# Redesigning a minibinder against an ArsR/SmtB family regulator

The binder covers a patch of helix, strand and loop on its target, a metalloregulator ArsR/SmtB family transcription factor from Gammaproteobacteria. This surface mixes arginines and lysines with other polar and hydrophobic side chains.

Target sequence: MFDPILLYKALSEQTRLKSLLLMQKQGELCVCDLMEALNLSQPKVSRHLAELRKHGLVLDERRGKWVYYRINPALPAWVKQVLEITLDHNWSLVEHELQIIKGKSCSNEVNK

Starting minibinder, 77 residues: GKISEEEVKEIIREILEESREELKKILGLDEDELADKMWEVVKKRLPKEASEFSSFIIYYLFADLFPEYLEKLRAEN

Backbone model:
Amino acid sequence: MFDPILLYKALSEQTRLKSLLLMQKQGELCVCDLMEALNLSQPKVSRHLAELRKHGLVLDERRGKWVYYRINPALPAWVKQVLEITLDHNWSLVEHELQIIKGKSCSNEVNK
Amino acid sequence: GKISEEEVKEIIREILEESREELKKILGLDEDELADKMWEVVKKRLPKEASEFSSFIIYYLFADLFPEYLEKLRAEN
């Protein structure tokens, strides 16, 4: 099944934790949404998203010029519950970031 | 001309390898900063044909290569 040590190692880094919680709330996010919300460069965000994808925590999807990320729906229920409970009891970790994301998607013609 | 994503990945690999000595000098940075610096090296050297892809796609391709190449550099050092 999914290795708990791997899960908790992934969650112990701020960018990865916040990215997962934001995806948990929003369903899916473009890399540009995460950059803006987290105030991080694309290389930094993309590195952490690649780590999450490598371990099966997120899936990506190419849509035109954009890459979208979402929590892997095939994850065991207990893993999804850890993310859900973490968000529910630690909303303040991402409350500001959620407000930044709320009004925008990078699905439209945002350039490099 | 038009290039494929696989060709872009191969070019990125070549750029990283050609810049090996420069990159070894910055291995002491944390991995977030190292990702920024390695991208700066790649960005300066990408051919104009790569501009057919958005920066988001280029970073996506680079991010796939980053851990593999970082491991290689650390093994040589």

All structures and effects on binding described here are computed predictions, not laboratory measurements. Each variant is built from the best design so far and compared with it.

## E33Y/F53D/F56L

Binder Glu33 forms a salt bridge with target Lys44, while binder Phe53 has no stable partner. Binder Phe56 rests against target Val31, Cys32, Gln42 and Trp66. What happens when all three change?

The variant ranks lower, with no reliable bound arrangement predicted. Losing the charge pair or the ring at 56 could be responsible, but their effects cannot be separated.

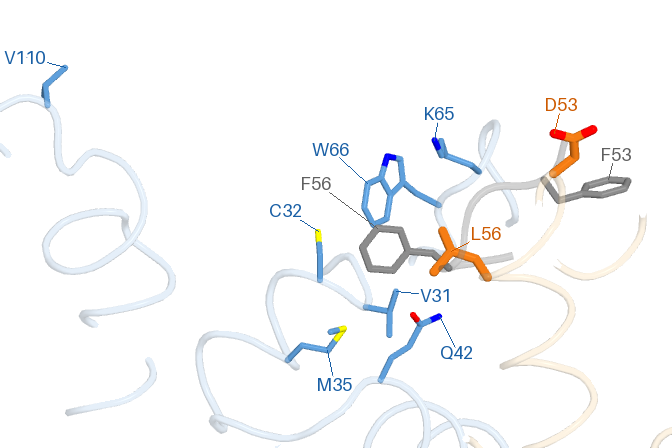
F56L and F53D near target Cys32, Gln42 and Trp66, with old side chains gray, new ones orange and target residues blue. Here and below, any dashes link polar atoms that lie close in one sampled model; a bond that most other predictions lack is treated as absent in the text.

## D32E/E33Q/A35F

In the binder's second helix, Asp32 contacts target Lys44, Arg47 and His48, Glu33 pairs with target Lys44, and Ala35 touches target Pro43. How does this helix take the changes?

It gives a lower-ranking design whose placement is uncertain. A longer acid, a missing charge or a bulky ring might each upset the fit.

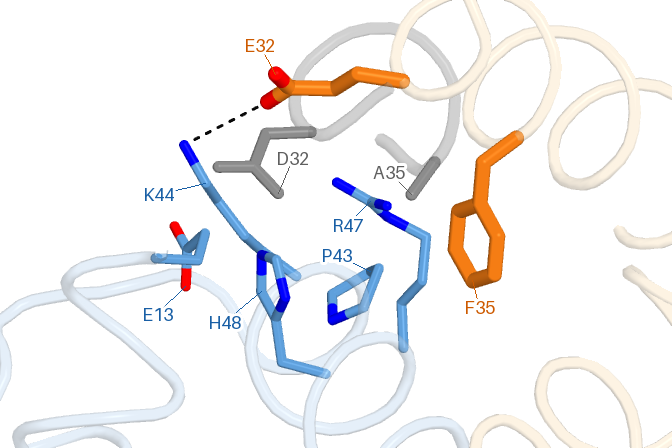
D32E and A35F beside target Pro43, Lys44, Arg47 and His48.

## E31Y/F56S

Binder Glu31 forms a salt bridge with target Arg47, and binder Phe56 occupies the patch around target Trp66. How do tyrosine and serine compare?

They rank lower, again without a dependable complex. Tyrosine lacks the charge and serine offers little hydrophobic surface, so either may contribute. The starting design stays.

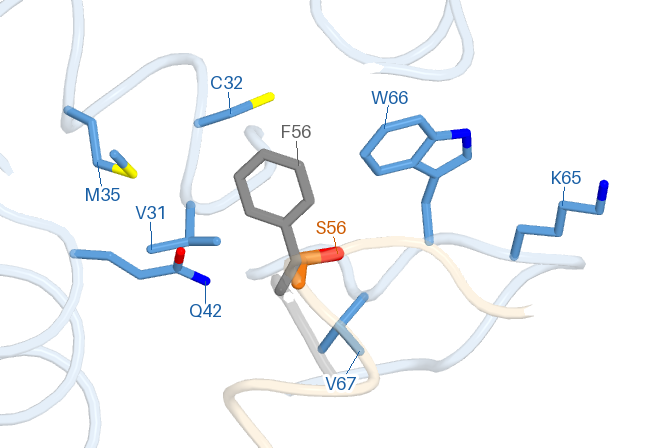
F56S among target Val31, Cys32, Gln42 and Trp66.

## F62V

Phe62, in the binder's fourth helix, makes no consistent contact with the target. Does shrinking it to valine matter?

Yes: the variant ranks higher, and F62V is kept. Val62 also lacks a stable partner here, although binder Ala35 now touches target Arg47. The smaller residue may let the helices settle differently; its own contacts offer no explanation.

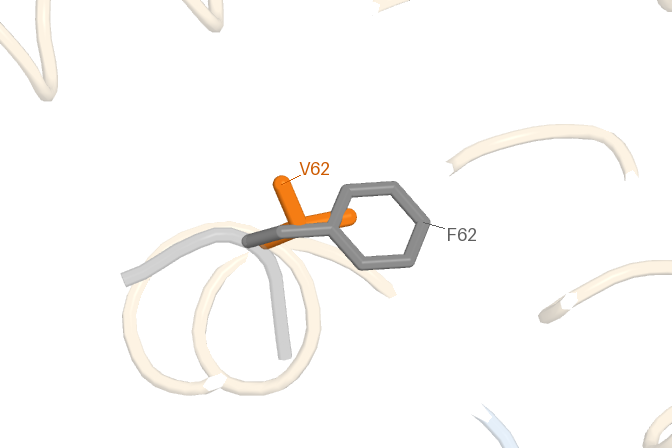
F62V, with no target residue near enough to draw.

## F53Y/Y59D/A63G

Binder Tyr59 lies against target Gln42 and Pro43, and binder Ala63 against target Ser46, while the binder's loop residue Phe53 has no partner. What follows from adding a hydroxyl at 53 and shrinking the other two?

The combination ranks higher and becomes the best design so far. The binder shifts, and its Tyr53 meets target Arg62. Asp59 forms a salt bridge with target Arg53, hydrogen-bonds to Tyr69 and touches Val67, despite the nearby negative charge of target Asp60. Gly63 only grazes the surface. The new contacts may outweigh those lost, but no single change can be credited.

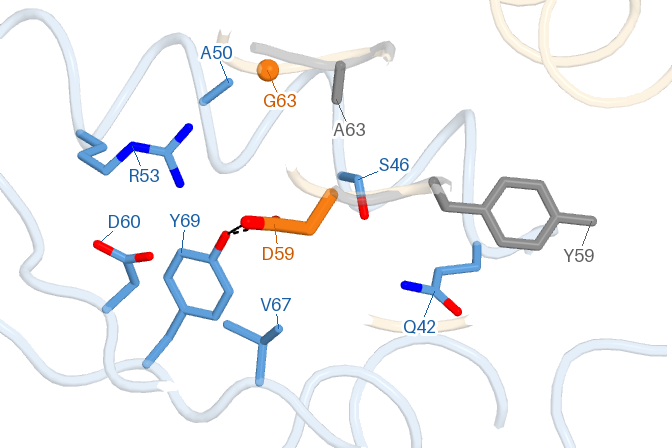
Y59D and A63G near target Arg53, Asp60, Val67 and Tyr69.

## D32L/S55R/F66R

Binder Asp32 pairs with target Arg47 and hydrogen-bonds to His48. Binder Ser55 hydrogen-bonds to target Gln42 and touches Trp66, while binder Phe66 brushes target Arg47. Where do a leucine and two arginines leave the design?

It ranks lower. In a shifted complex, Leu32 keeps its neighbors but loses the polar bonds, Arg55 retains only a backbone hydrogen bond, and Arg66 finds no lasting partner. Making the binder more positive probably suits this basic surface poorly.

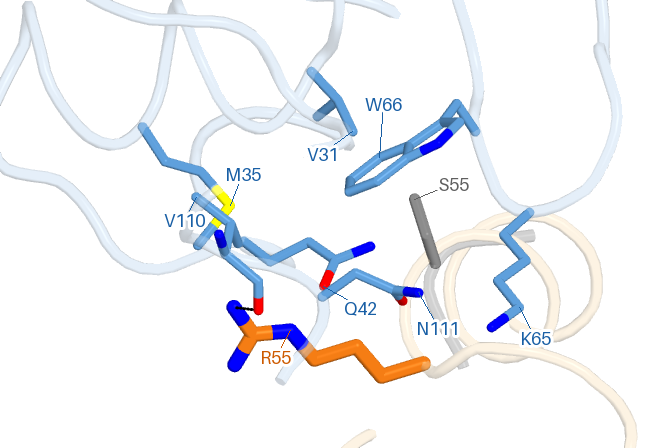
S55R near target Gln42, Lys65 and Trp66.

## V62T/G63Q/D64Q

Binder Val62 now sits against target Pro43, Ser46 and Arg47. Binder Gly63 skims target Ala50 and Arg53, and binder Asp64 forms a salt bridge with that arginine. What do three neutral polar residues do here?

The ranking is essentially unchanged, and the changes are not kept. Thr62 hydrogen-bonds to the backbone of target Ser46, and Gln63 to target Arg53, while Gln64 loses contact. The new bonds may roughly offset the lost salt bridge.

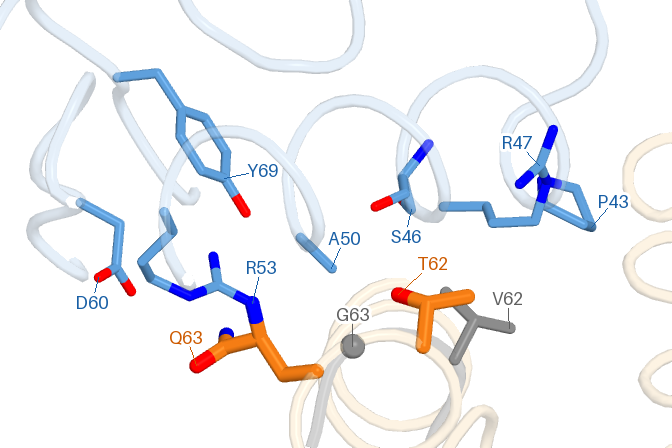
V62T and G63Q beside target Ser46, Arg47 and Arg53.

## Y53R/V62S

Binder Tyr53 leans on target Arg62, and binder Val62 on target Pro43, Ser46 and Arg47. How do arginine and serine fare?

This pair ranks lower. Binder Arg53 has no stable contact, perhaps because target Arg62 repels it, and Ser62 reaches only target Pro43. Reduced packing could also matter, as could the loss of binder Glu33's salt bridge.

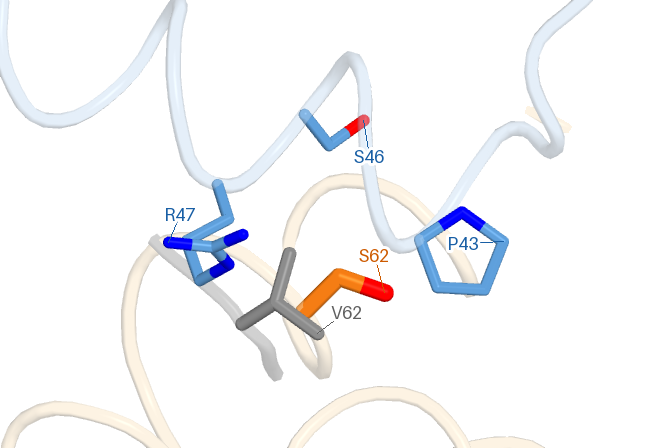
V62S beside target Pro43, Ser46 and Arg47.

## E31Y/A35Y

Binder Glu31 pairs with target Arg47, and binder Ala35 nestles against target Pro43 and Arg47. What if both become tyrosine?

The result ranks lower. Tyr31 hardly reaches Arg47, and Tyr35 touches it but leaves Pro43. Binder Asp32 loses its bond to target His48, and binder Glu33 its bridge to target Lys44, suggesting that the added bulk unsettles the neighboring acids.

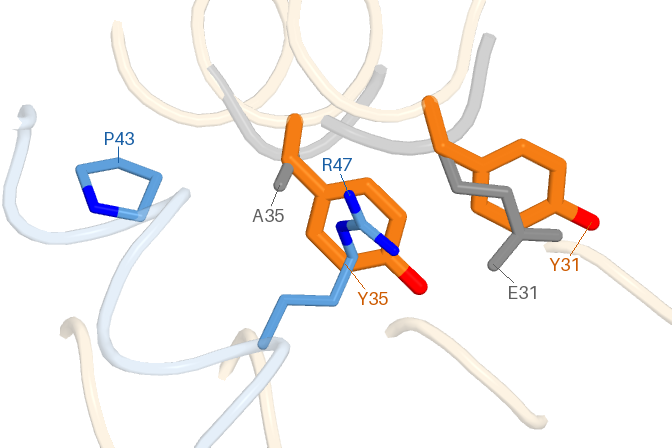
A35Y and E31Y near target Pro43 and Arg47.

## I12V/D59F

Ile12, in the binder's first helix, has no regular target contact. Binder Asp59 engages target Arg53, Val67 and Tyr69, close to Asp60. What comes of trimming the first and making the second aromatic?

The variant ranks higher, and both changes carry forward. The binder shifts again, placing Phe59 against target Gln42, Pro43 and Ser46, while Val12 remains without a partner. Hydrophobic packing and relief from repulsion by Asp60 are plausible reasons, though I12V may contribute indirectly.

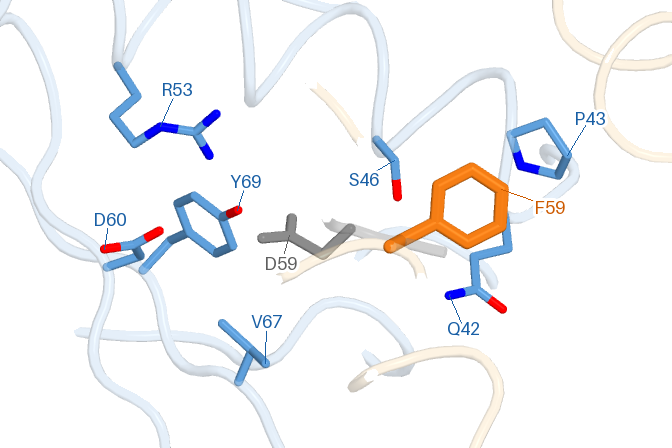
D59F among target Gln42, Pro43, Ser46, Arg53 and Asp60.

## D36G/I57L

Binder Asp36 hydrogen-bonds to target Ser41 and forms a salt bridge with Lys44. Binder Ile57 lies along target Arg62 and Lys65. How do glycine and leucine perform?

They rank far lower. Gly36 merely brushes target Pro43, and Leu57 keeps only the Arg62 contact. Removing Asp36's polar bonds is a likely cost, and glycine may loosen the helix, but the leucine could share the blame.

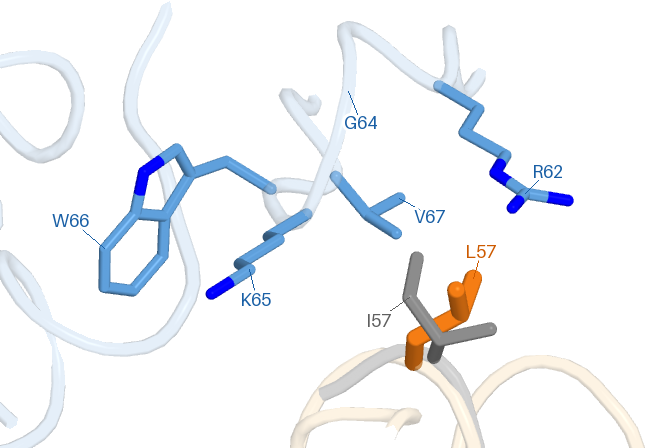
I57L near target Arg62 and Lys65.

## F59V/Y60M

Binder Phe59 covers target Gln42, Pro43 and Ser46, and binder Tyr60 touches target Asp60, Arg62 and Val67. What happens without these two rings?

The design ranks higher, so both changes stay. Val59 still meets Gln42 and Pro43, and Met60 still meets Arg62 and Val67. Binder Glu31 regains its bridge to target Arg47, and binder Phe56 its backbone hydrogen bond to target Gln42. Slimmer side chains may let the surrounding interface seat better.

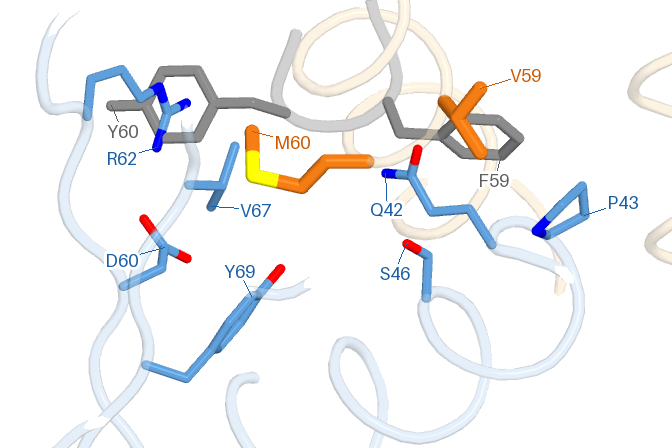
Y60M and F59V beside target Gln42, Pro43, Arg62 and Val67.

## E5D/A35G/F56L

Binder Glu5 pairs with target Arg62, binder Ala35 touches target Pro43 and Arg47, and binder Phe56 rests on target Trp66. What if all three get smaller?

This variant ranks far lower. Asp5 keeps its bridge and Leu56 contacts target Cys32, Gln42 and Trp66, but Gly35 scarcely meets Pro43. Binder Glu31 and Glu33 lose their bridges, although Asp32 gains one. A disturbed second helix is one possible cause.

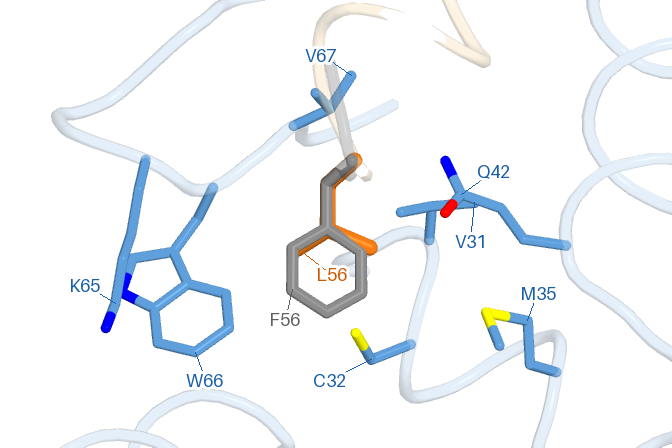
F56L among target Cys32, Gln42 and Trp66.

## F56Y

Binder Phe56 sets its ring against target Trp66 and bonds through its backbone to target Gln42. What does one added hydroxyl do?

Tyrosine ranks lower. The binder moves, Tyr56 lies against target Arg62 instead, and binder Glu5 and Ser54 lose their respective contacts with target Arg62 and Lys65. The largely hydrophobic site apparently accommodates the hydroxyl poorly.

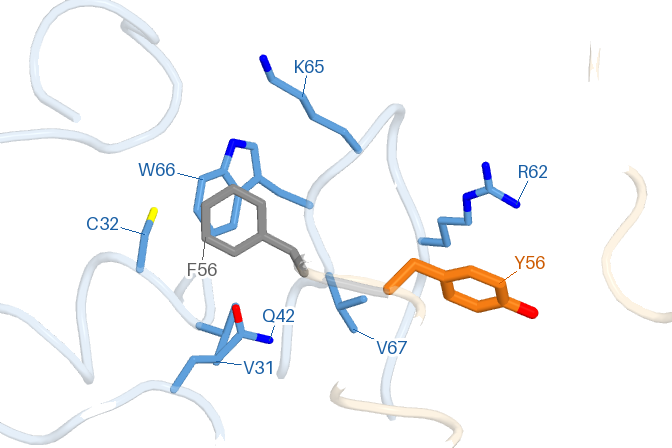
F56Y near target Gln42, Arg62 and Trp66.

## E5K/A35L/D64K

Binder Glu5 and Asp64 pair with target Arg62 and Arg53, respectively, and binder Ala35 fits against target Pro43 and Arg47. What is the effect of reversing both charges and enlarging the alanine?

The design ranks far lower and cannot be placed reliably. Lysines facing arginines would be expected to repel, and leucine may crowd the surface.

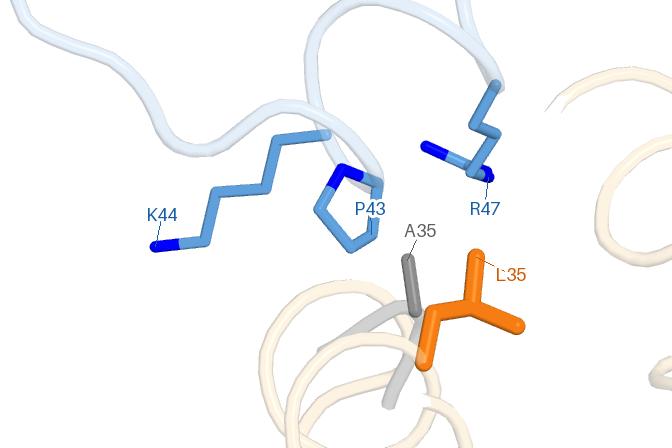
A35L beside target Pro43, Lys44 and Arg47.

## E5D

Binder Glu5 reaches from the first helix to form a salt bridge with target Arg62. How does shortening it work out with nothing else changed?

Aspartate ranks lower. The bridge survives, but target Arg47 loses its salt bridge with binder Glu31 and its packing with binder Phe66. The shorter acid may tug the binder slightly out of place; the local contact alone does not explain the result.

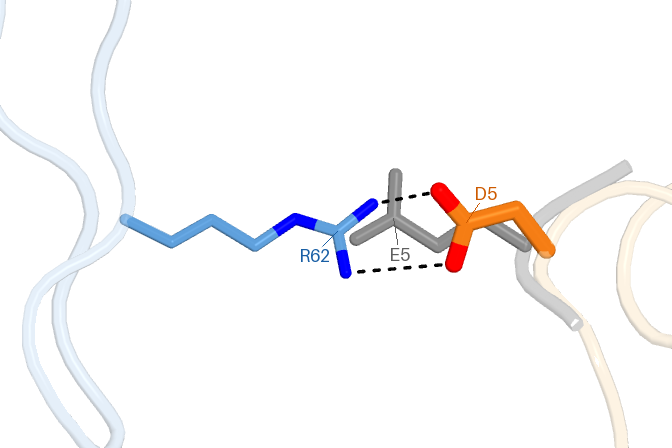
E5D beside target Arg62.

## I57E/I58L/M60Y

Binder Ile57 touches target Lys65, binder Ile58 has no consistent partner, and binder Met60 lies on target Arg62 and Val67. How do glutamate, leucine and a restored tyrosine compare?

Together they rank far lower, with no trustworthy complex predicted. Glutamate could in principle pair with Lys65, but hydrophobic contact along the lysine may matter more. The other changes cannot be ruled out.

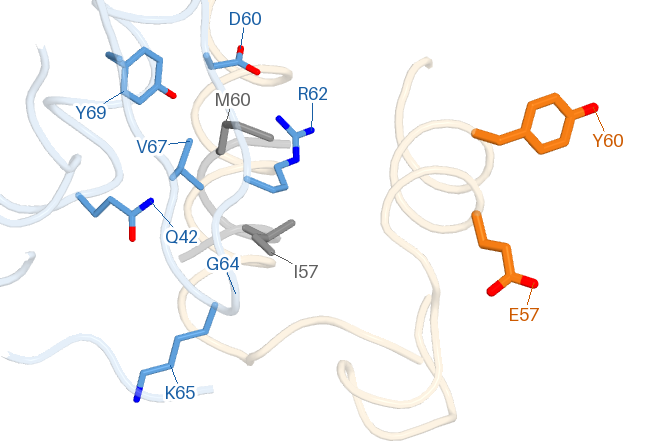
M60Y and I57E laid onto the earlier design's pose, near target Arg62, Lys65 and Val67.

## The design with I12V/F53Y/Y59V/Y60M/F62V/A63G

The best design overall is the one produced by F59V/Y60M. It ranks far higher than the start, and its interface is predicted with confidence.

Final sequence: GKISEEEVKEIVREILEESREELKKILGLDEDELADKMWEVVKKRLPKEASEYSSFIIVMLVGDLFPEYLEKLRAEN

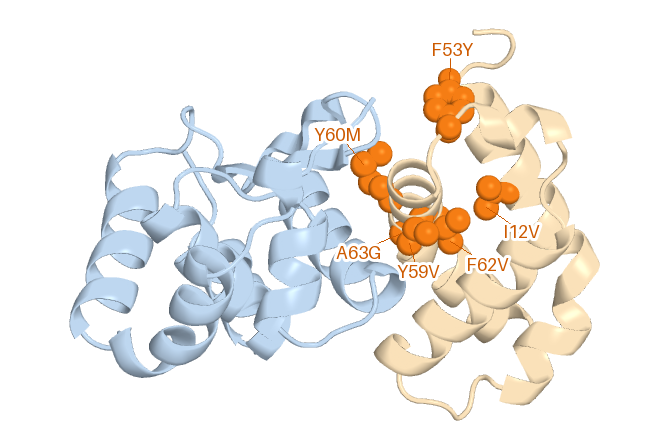
The whole final complex, with the target pale blue, the binder pale orange and side chains that differ from the start as orange spheres.

The predictions favor an acidic second helix: binder Glu31, Asp32, Glu33 and Asp36 engage target Lys44 and Arg47, with hydrogen bonds to Ser41 and His48. Binder Glu5 and Asp64 add salt bridges to target Arg62 and Arg53, and glutamate is preferred to aspartate at 5. Binder Ala35 and Trp39 rest on target Pro43. Every variant replacing Ala35 ranks lower, though always alongside other changes.

In the fourth helix, the predictions favor hydrophobic side chains: Phe56 against target Trp66, Ile57 along target Lys65, Val59 by target Gln42 and Pro43, and Met60 on target Arg62 and Val67. Binder position 59 accepts varied chemistry as the binder shifts, and binder position 62 does better with valine than phenylalanine. They argue against removing the second helix's acids, adding positive charge opposite this basic surface, changing the size of Ala35 or putting a polar group at 56.